The starting design is a nanobody set against a DUF6265 domain-containing protein from Chryseobacterium.

Target sequence: MKTKLILSAVLMTIFCSWTAKQNELEKMEWLIGTWKTQTPKGVLYETWTKKSNTEFQAKSYYLNKKDTIMFEFVRLVEKDQKLHYIVSVNGQHDEQPVDFVSTAVSNSTSLVFENPQNDFPQIITYKKIHKDSLIAEISGTMNGKKGKHAFPMKKIK

Starting nanobody: QVQLVESGGGSVQAGGSLRLSCAASGNTSRISSMGWFRQGPGKEREGVASIWLLFDKTYYTDSVKGRFTISQDNAKNTIYLQMNSLKPEDTAMYFCAGTSRGFRPLGGSRSADYWGRGTQVTVSS

Structure prediction before any mutation:
């Protein structure tokens, strides 16, 4: 009777703690895959891969005949029940990554990441529109002027 | 690894025109945005015009809108600044600048990853 009660209490505690800790990055698995957006100069791609239960990674790039030209690299990392959108530029500038932190208004289909100290953008958003479509947007101010750019994207795989 | 070389500076009377060129060489596929900054006598360096290369999207400081036009020739890895209706206030050293920061346009800030040596523009009354 005493051993039975102890095992039941431990199991309930472990289950509740485990469920409460796990949800933010798992809600974002719809990002995994390759997305495209049309630009005046060609198609821009963004490929999301799962690296661990606590990290997704993205590469944004375009194809120039025989070459892949990388724009940005992103690590999406779960820490302390927040998501960190960590951006570095192609290769030689990854020692200066920029960290954007998810806001309280973020949810499983609408992510808002902020860094008020960044020059531009200060805000990055991903909004799921459909299972195979999203709108990414960058926004903020640069020297007192507001700006934003939207990237409507479609999933290709 | 990236070099930026300006040309086309010189002296002109007020109301005249000049065309600046900036040729990029080296690892140019990394460059996402290019543009022009200027520094007049006793002034801080300011952004003039920029172009977000893949998106062909242009930006201008207010004092040059309608007078200056930035453009690109991707085959030559070159940008241009057509400067019309020049004023004495446009007298400055003009610098080509570039960045490899993907989705960030160059602006009025002093930050860029690559800088040219500059070309002088002098506008006389």
């Amino acid at each position: 009777m005493k051993t039975k009660l102890i095992l039941s209490a431990v199991l309930m505690t472990i289950f509740c703690s485990w469920t409460a800790k796990q949800n933010e990055l798992e809600k974002m698995e719809w990002l995994i895959g390759t997305w495209k957006t049309q630009t005046p100069k060609g198609v821009l791609y963004e490929t999301w891969t799962k690296k661990s239960n606590t990290e997704f990674q993205a590469k944004s790039y375009y194809l120039n005949k025989k070459d892949t030209i990388m724009f940005e690299f992103v690590r999406l990392v779960e820490k302390d029940q927040k998501l960190h959108y960590i951006v570095s530029v192609n290769g030689q500038h990854d020692e200066q990554p920029v960290d954007f932190v998810s806001t309280a208004v973020s949810n499983s289909t609408s992510l808002v990441f902020e860094n008020p100290q960044n020059d531009f953008p200060q805000i990055i958003t991903y909004k799921k529109i459909h299972k195979d479509s999203l709108i990414a947007e960058i926004s903020g101010t640069m020297n007192g002027k507001k700006g934003k750019h939207a990237f409507p994207m479609k999933k290709i795989k | 690894q990236v070099q930026l070389v300006e040309s086309g500076g010189g002296s002109v009377q007020a109301g005249g025109s000049l065309r600046l060129s900036c040729a990029a060489s080296g690892n140019t596929s990394r460059i996402s945005s290019m543009g022009w900054f200027r520094q007049g006598p006793g002034k801080e360096r300011e952004g003039v015009a920029s172009i977000w290369l893949l998106f062909d999207k242009t930006y201008y400081t207010d004092s040059v809108k309608g007078r200056f036009t930035i453009s690109q020739d991707n085959a030559k890895n070159t940008i241009y600044l057509q400067m019309n209706s020049l004023k004495p206030e446009d007298t400055a050293m003009y610098f080509c600048a570039g960045t490899s920061r993907g989705f960030r346009p160059l602006g009025g800030s002093r930050s860029a990853d690559y800088w040219g040596r500059g070309t002088q523009v002098t506008v006389s009354s």

Nothing here has been made or tested; all structures and binding effects are predictions. Numbering runs sequentially along each chain, without an antibody scheme.

The binder leans mostly on two loops. In CDR2, Trp52, Leu54 and Phe55 cover a patch that includes target Phe71, Ile138, His149 and Phe151. In CDR3, Phe103 lies against target Leu44, Phe71 and Phe151 and forms a backbone hydrogen bond with target Glu72, while Pro105 rests on target Phe120. This is our first working design, and each new design is built from the working design and compared with it.

Phenylalanine in place of Leu106, with leucine in place of Gly108, gives predicted binding indistinguishable from the working design's. Leu108 settles against target Asn143, but Phe106 only grazes target Asp119 and Met142, so much of the added bulk seems to find little to cover. Neither swap is kept.

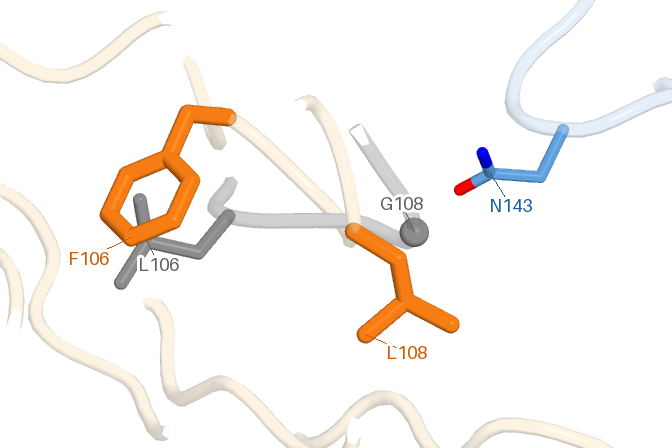
Leucine in place of Gly108 and phenylalanine in place of Leu106, with old side chains gray, new ones orange and target Asn143 blue. These views use one predicted model apiece and draw its polar contacts as dashes; only those that persist from model to model count as bonds in the text.

The variant with tyrosine in place of both Trp52 and Phe55 is predicted to bind far worse. The original rings cover target Ile138, His149, Thr39 and Phe151, and the variant cannot be placed reliably. A smaller ring at 52 or new hydroxyls on a largely nonpolar patch could be responsible.

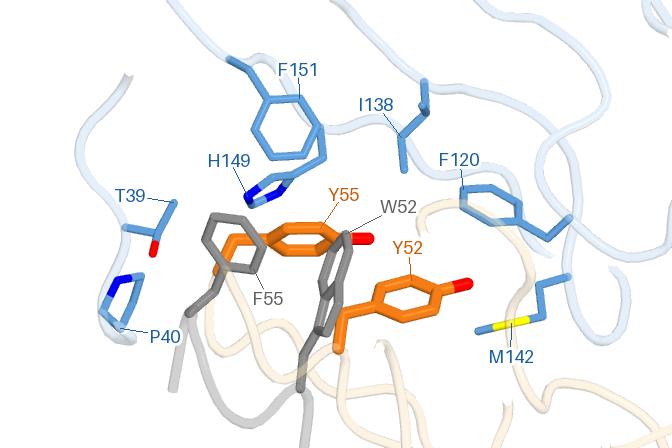
Tyrosine in place of Trp52 and Phe55, with target Thr39, Ile138, His149 and Phe151.

With asparagine in place of Arg30 and tryptophan in place of Gly108, computed affinity improves. Arg30 only brushes target Asn90, and Asn30 makes no lasting contact. Trp108 lies against target Asn143 and gains a backbone hydrogen bond to it, where glycine hardly reaches. That is a plausible source of the gain, though the swaps are not tried separately. Both enter the working design.

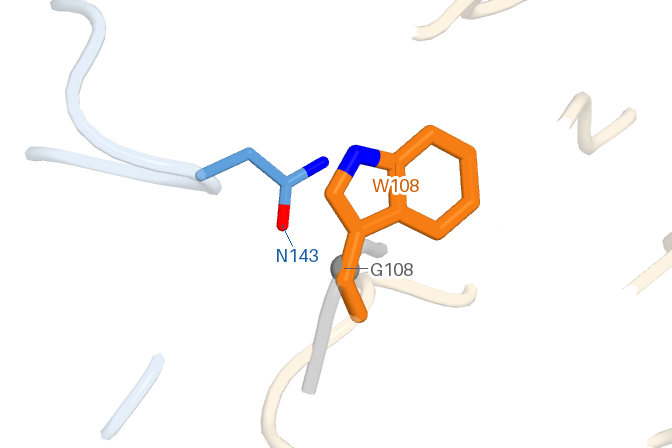
Tryptophan in place of Gly108, beside target Asn143.

Binding is modelled for methionine in place of Phe55 and glutamate in place of Gly107, which together hurt it badly. Phe55 rests on target Thr39, His149 and Phe151, and Gly107 skims target Met142 and Asn143. No dependable arrangement emerges for the variant. Losing a flat ring, or crowding a charge into the loop, may explain why.

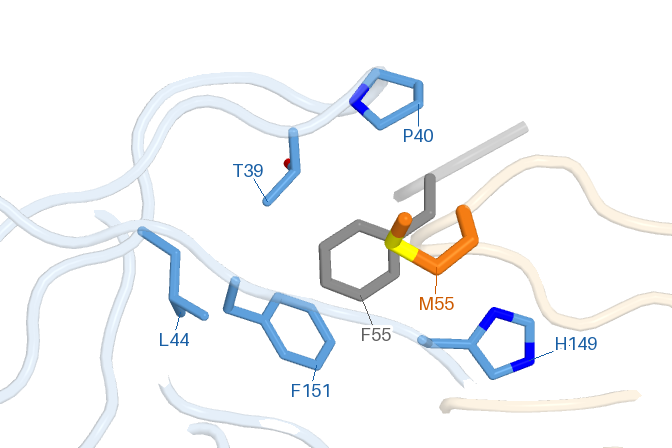
Methionine in place of Phe55, near target Thr39, His149 and Phe151.

The binder bearing aspartate in place of Leu54 and methionine in place of Arg101 is expected to stick far worse than the working design. Both original residues touch target Phe71, and Arg101 hydrogen-bonds to the backbone of target Met70. The new placement is uncertain, but methionine's side chain cannot donate that bond, and aspartate probably suits an aromatic neighbour poorly.

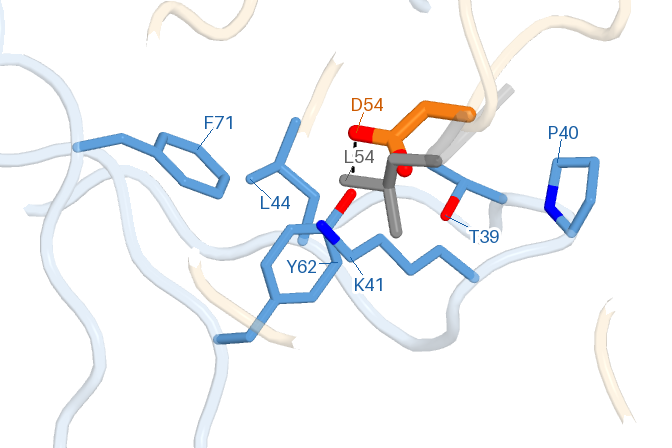
Aspartate in place of Leu54, near target Thr39, Lys41 and Phe71.

Putting alanine in place of Phe55 and threonine in place of Ser100 leaves a much weaker predicted binder. Ala55 still reaches target His149 but loses Thr39 and Phe151, while position 100 stays peripheral. Binder Arg101 also releases target Met70. New backbone hydrogen bonds to target Lys41 apparently cannot compensate.

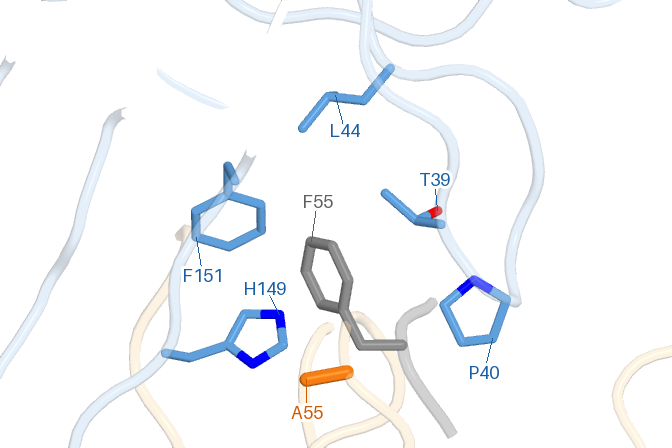
Alanine in place of Phe55, with target Thr39, His149 and Phe151.

Tyrosine in place of Phe55, on its own, gives far looser predicted binding. The ring keeps its target neighbours and adds Pro40, yet binder Arg101 loses target Met70 and binder Phe103 loses target Phe71. Accommodating the hydroxyl may disturb CDR3: a swap can look harmless locally and still be costly elsewhere.

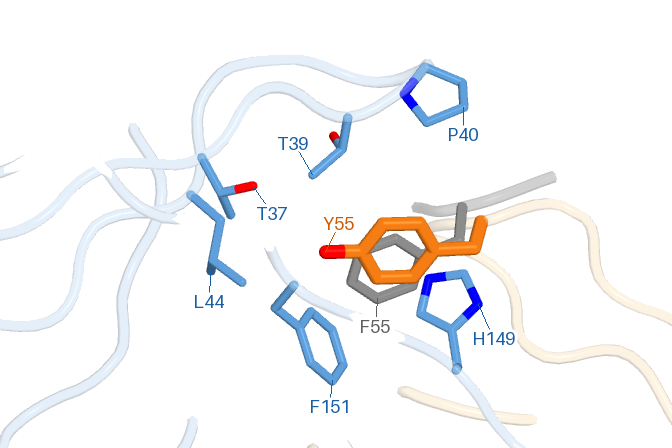
Tyrosine in place of Phe55, among target Thr39, Pro40, His149 and Phe151.

The variant with asparagine in place of Phe55 binds far worse in the prediction, and its position on the target is unresolved. A short polar amide presumably cannot reproduce the broad nonpolar face that phenylalanine offers target His149 and Phe151. Phe55 stays.

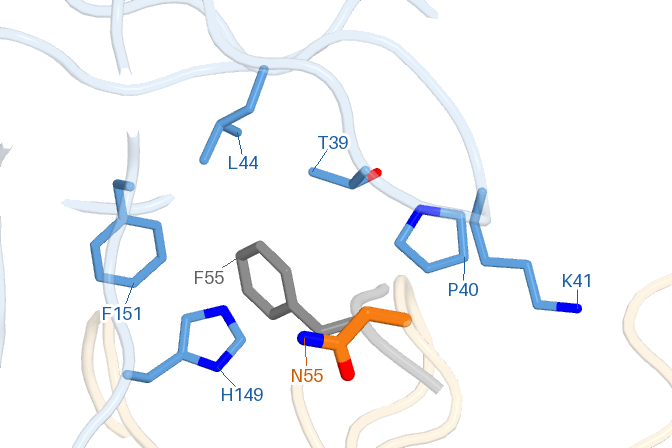
Asparagine in place of Phe55, laid onto the earlier design's pose, with target Thr39, His149 and Phe151.

For the design with threonine in place of Lys57, predicted affinity improves. Lysine's hydrogen bond to the backbone of target Lys148 disappears, and threonine only brushes target Lys145 and His149. The gains lie nearby: binder Thr58 forms a backbone hydrogen bond to target Lys145, binder Tyr59 rests against that lysine, and binder Trp52 reaches target Phe120.

A shorter, uncharged side chain may let this stretch settle beside the target's lysines. That seems to outweigh the losses, which include the salt bridge from binder Asp62 to target Lys145. Thr57 joins Asn30 and Trp108 in the working design.

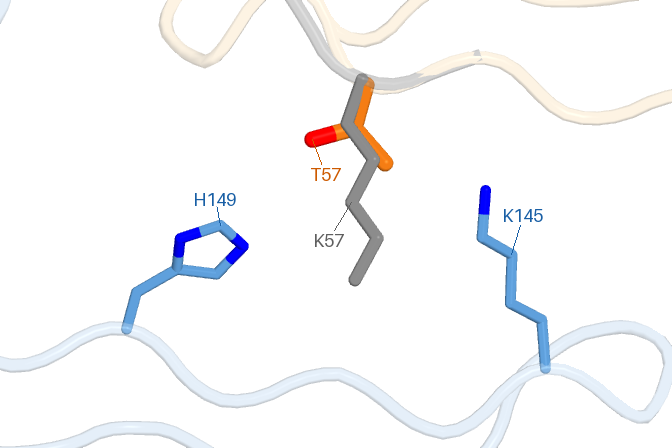
Threonine in place of Lys57, with the old binder laid onto the new pose, near target Lys145 and His149.

Binding is computed for serine in place of Arg101, which hurts it greatly. Arginine lies along target Met70, Phe71 and Val89 and hydrogen-bonds to the backbones of Met70 and Val89. Serine scarcely reaches this surface. The binder shifts and its Arg110 loses a salt bridge with target Asp119, suggesting that the long side chain at 101 steadies the whole loop.

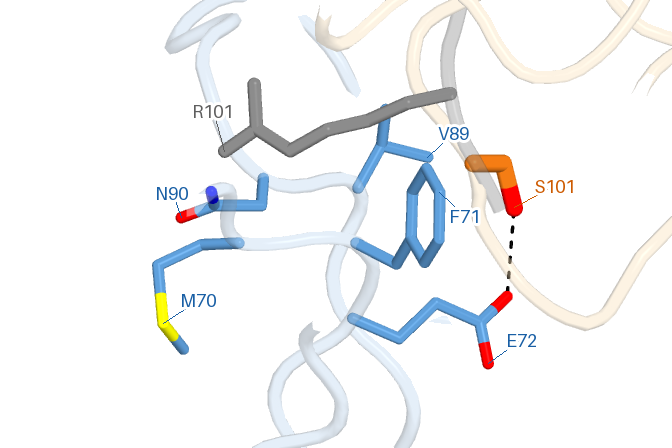
Serine in place of Arg101, facing target Met70, Phe71 and Val89.

The binder bearing leucine in place of Ser29 and tryptophan in place of Ser109 is predicted to hold on far less well. Ser29 only grazes target Ile69, whereas Ser109 hydrogen-bonds to target Asp119. Replacing that small donor with a bulky ring may be costly, but there is no trustworthy structure to show it.

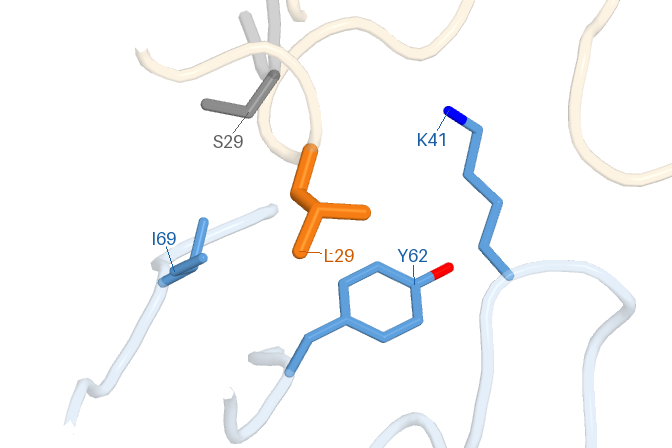
Leucine in place of Ser29, with target Lys41, Tyr62 and Ile69.

Putting alanine in place of Thr58 and aspartate in place of Gly107 is expected to leave the binder much weaker. Asp107 gains packing and a backbone hydrogen bond at target Asn143. However, the binder moves, Ala58 lacks threonine's bond to target Lys145, and binder Tyr59 leaves target Met142 and Lys145. The local gain seems too small to cover these losses.

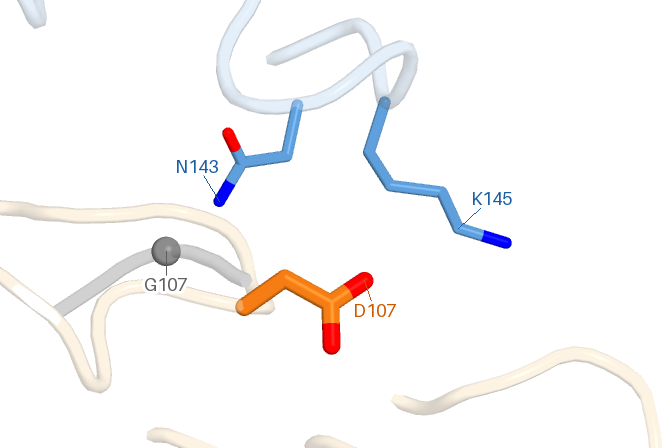
Aspartate in place of Gly107, with the old binder laid onto the new pose, near target Asn143 and Lys145.

Leucine in place of Phe55, with valine in place of Phe103, gives much looser modelled binding. Leu55 still touches target His149 and Phe151. Val103 keeps the backbone bond to target Glu72 but loses the ring's packing against target Phe71, Ile138 and Phe151, and the binder shifts. Nonpolar character without enough size appears insufficient, though the cost cannot be divided between the swaps.

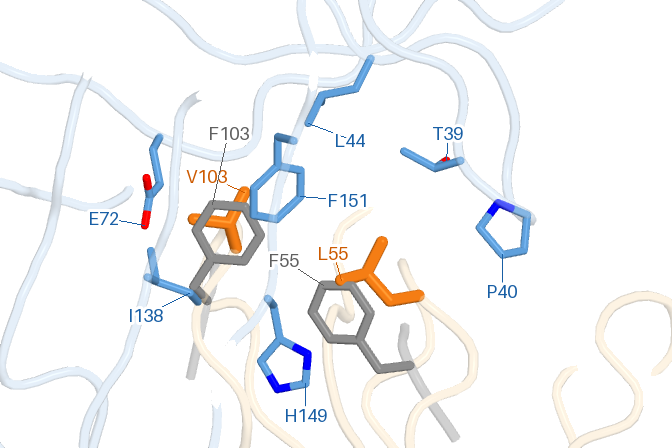
Valine in place of Phe103 and leucine in place of Phe55, with target Glu72, Ile138, His149 and Phe151.

The variant with valine in place of Leu106 and lysine in place of Arg110 is predicted to bind far worse. Position 106 remains marginal, but Lys110 loses arginine's salt bridge and packing with target Asp119. The binder repositions, and its Arg101 releases target Met70. Lysine preserves the charge, so the geometry of arginine's flat, forked tip may matter.

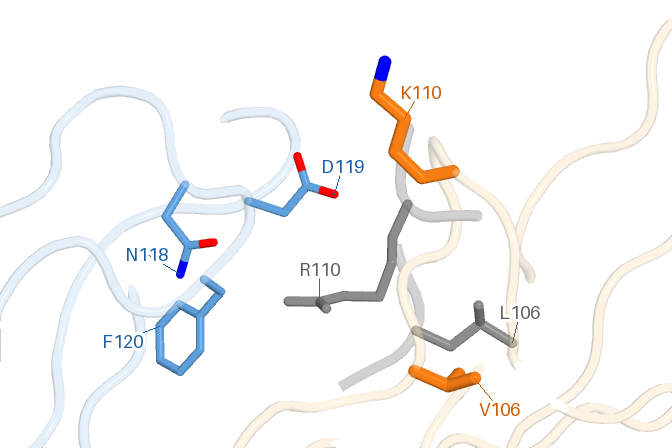
Lysine in place of Arg110 and valine in place of Leu106, with target Asn118, Asp119 and Phe120.

With tyrosine in place of Phe55, now alongside Thr57, computed affinity declines steeply. The ring keeps its partners and adds target Thr39, but the binder moves: its Trp52 leaves target Phe120, and its Thr58 and Tyr59 lose their hold on target Lys145. Again the hydroxyl's cost seems to fall elsewhere in the interface.

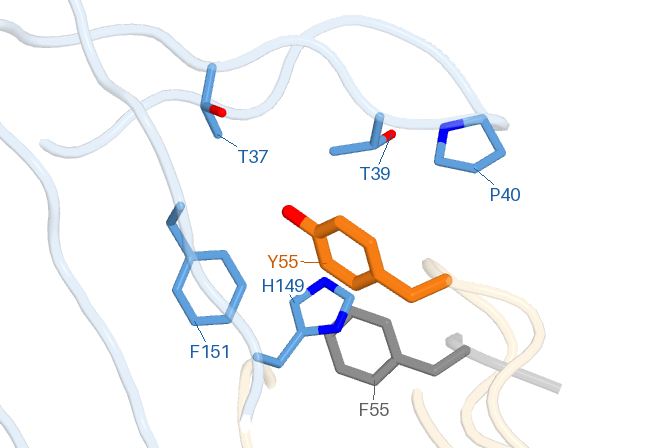
Tyrosine in place of Phe55, beside target Thr37, Thr39, Pro40, His149 and Phe151.

Binding is modelled for isoleucine in place of Leu53 and glutamine in place of Phe55, which together hurt it severely. Leu53 only skims target Lys41, while Phe55 covers target Pro40, His149 and Phe151. The variant finds no convincing placement. This fits the earlier result with an amide at 55, although isoleucine may contribute.

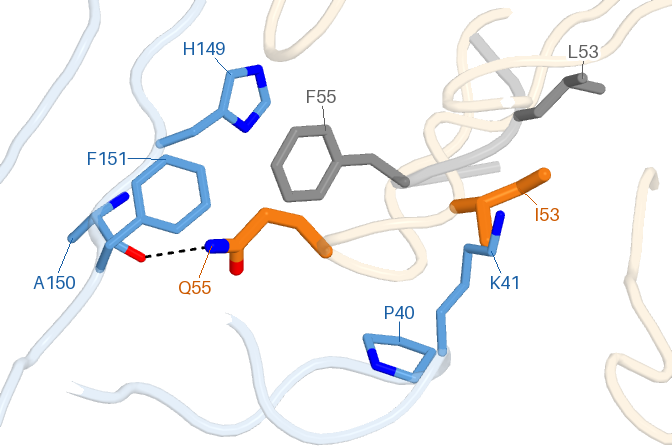
Glutamine in place of Phe55 and isoleucine in place of Leu53, near target Pro40, Lys41, His149 and Phe151.

The binder bearing tryptophan in place of Tyr59 and valine in place of Pro105 is expected to stick far worse. Trp59 trades target Lys145 for Asn143. Val105 abandons proline's seat on target Phe120 and Met142 for target Val87 and Val98, with a backbone bond to target Glu72. The binder shifts and its Thr58 and Arg101 lose hydrogen bonds, perhaps because proline's rigidity or tyrosine's fit maintains the original alignment.

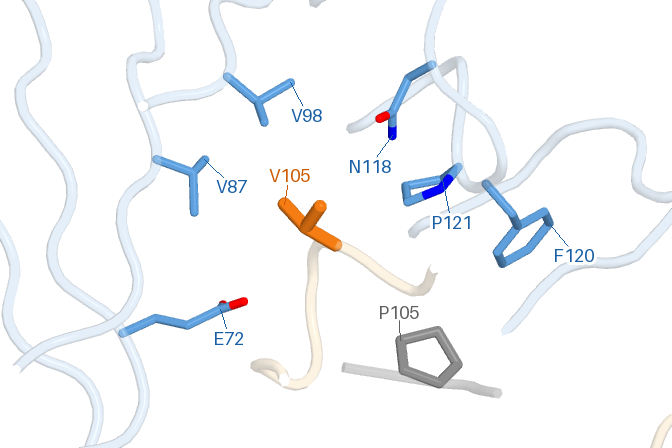
Valine in place of Pro105, with the old binder laid onto the new pose, among target Glu72, Val87, Val98 and Phe120.

The best design overall carries asparagine in place of Arg30, threonine in place of Lys57 and tryptophan in place of Gly108. It is predicted to bind far better than the starting design, with moderate confidence in the modelled interface.

Final nanobody: QVQLVESGGGSVQAGGSLRLSCAASGNTSNISSMGWFRQGPGKEREGVASIWLLFDTTYYTDSVKGRFTISQDNAKNTIYLQMNSLKPEDTAMYFCAGTSRGFRPLGWSRSADYWGRGTQVTVSS

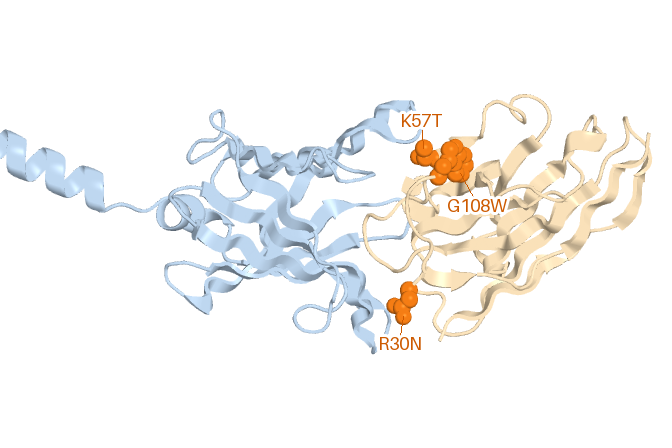
The whole final complex, with the target pale blue, the binder pale orange and side chains that differ from the start as orange spheres.

The predictions favor a binder with an aromatic core: Trp52, Phe55 and Phe103 over the patch formed by target Phe71, Phe120, Ile138, His149 and Phe151, with binder Pro105 alongside. The evidence is clearest at 55, where even tyrosine fares much worse than phenylalanine. They also favor a long hydrogen-bond donor, Arg101, reaching the target backbone at Met70 and Val89, and a small neutral threonine at 57, with binder Thr58 and Tyr59 engaging target Lys145.

Paired swaps give less direct support to Trp52, Phe103 and Pro105, to a broad Trp108 against target Asn143, and to Ser109 and Arg110 as polar partners of target Asp119. The changes to avoid are shrinking the core rings, adding polarity to them, shortening Arg101, and gaining a local contact at the price of pulling the rest of the binder out of position.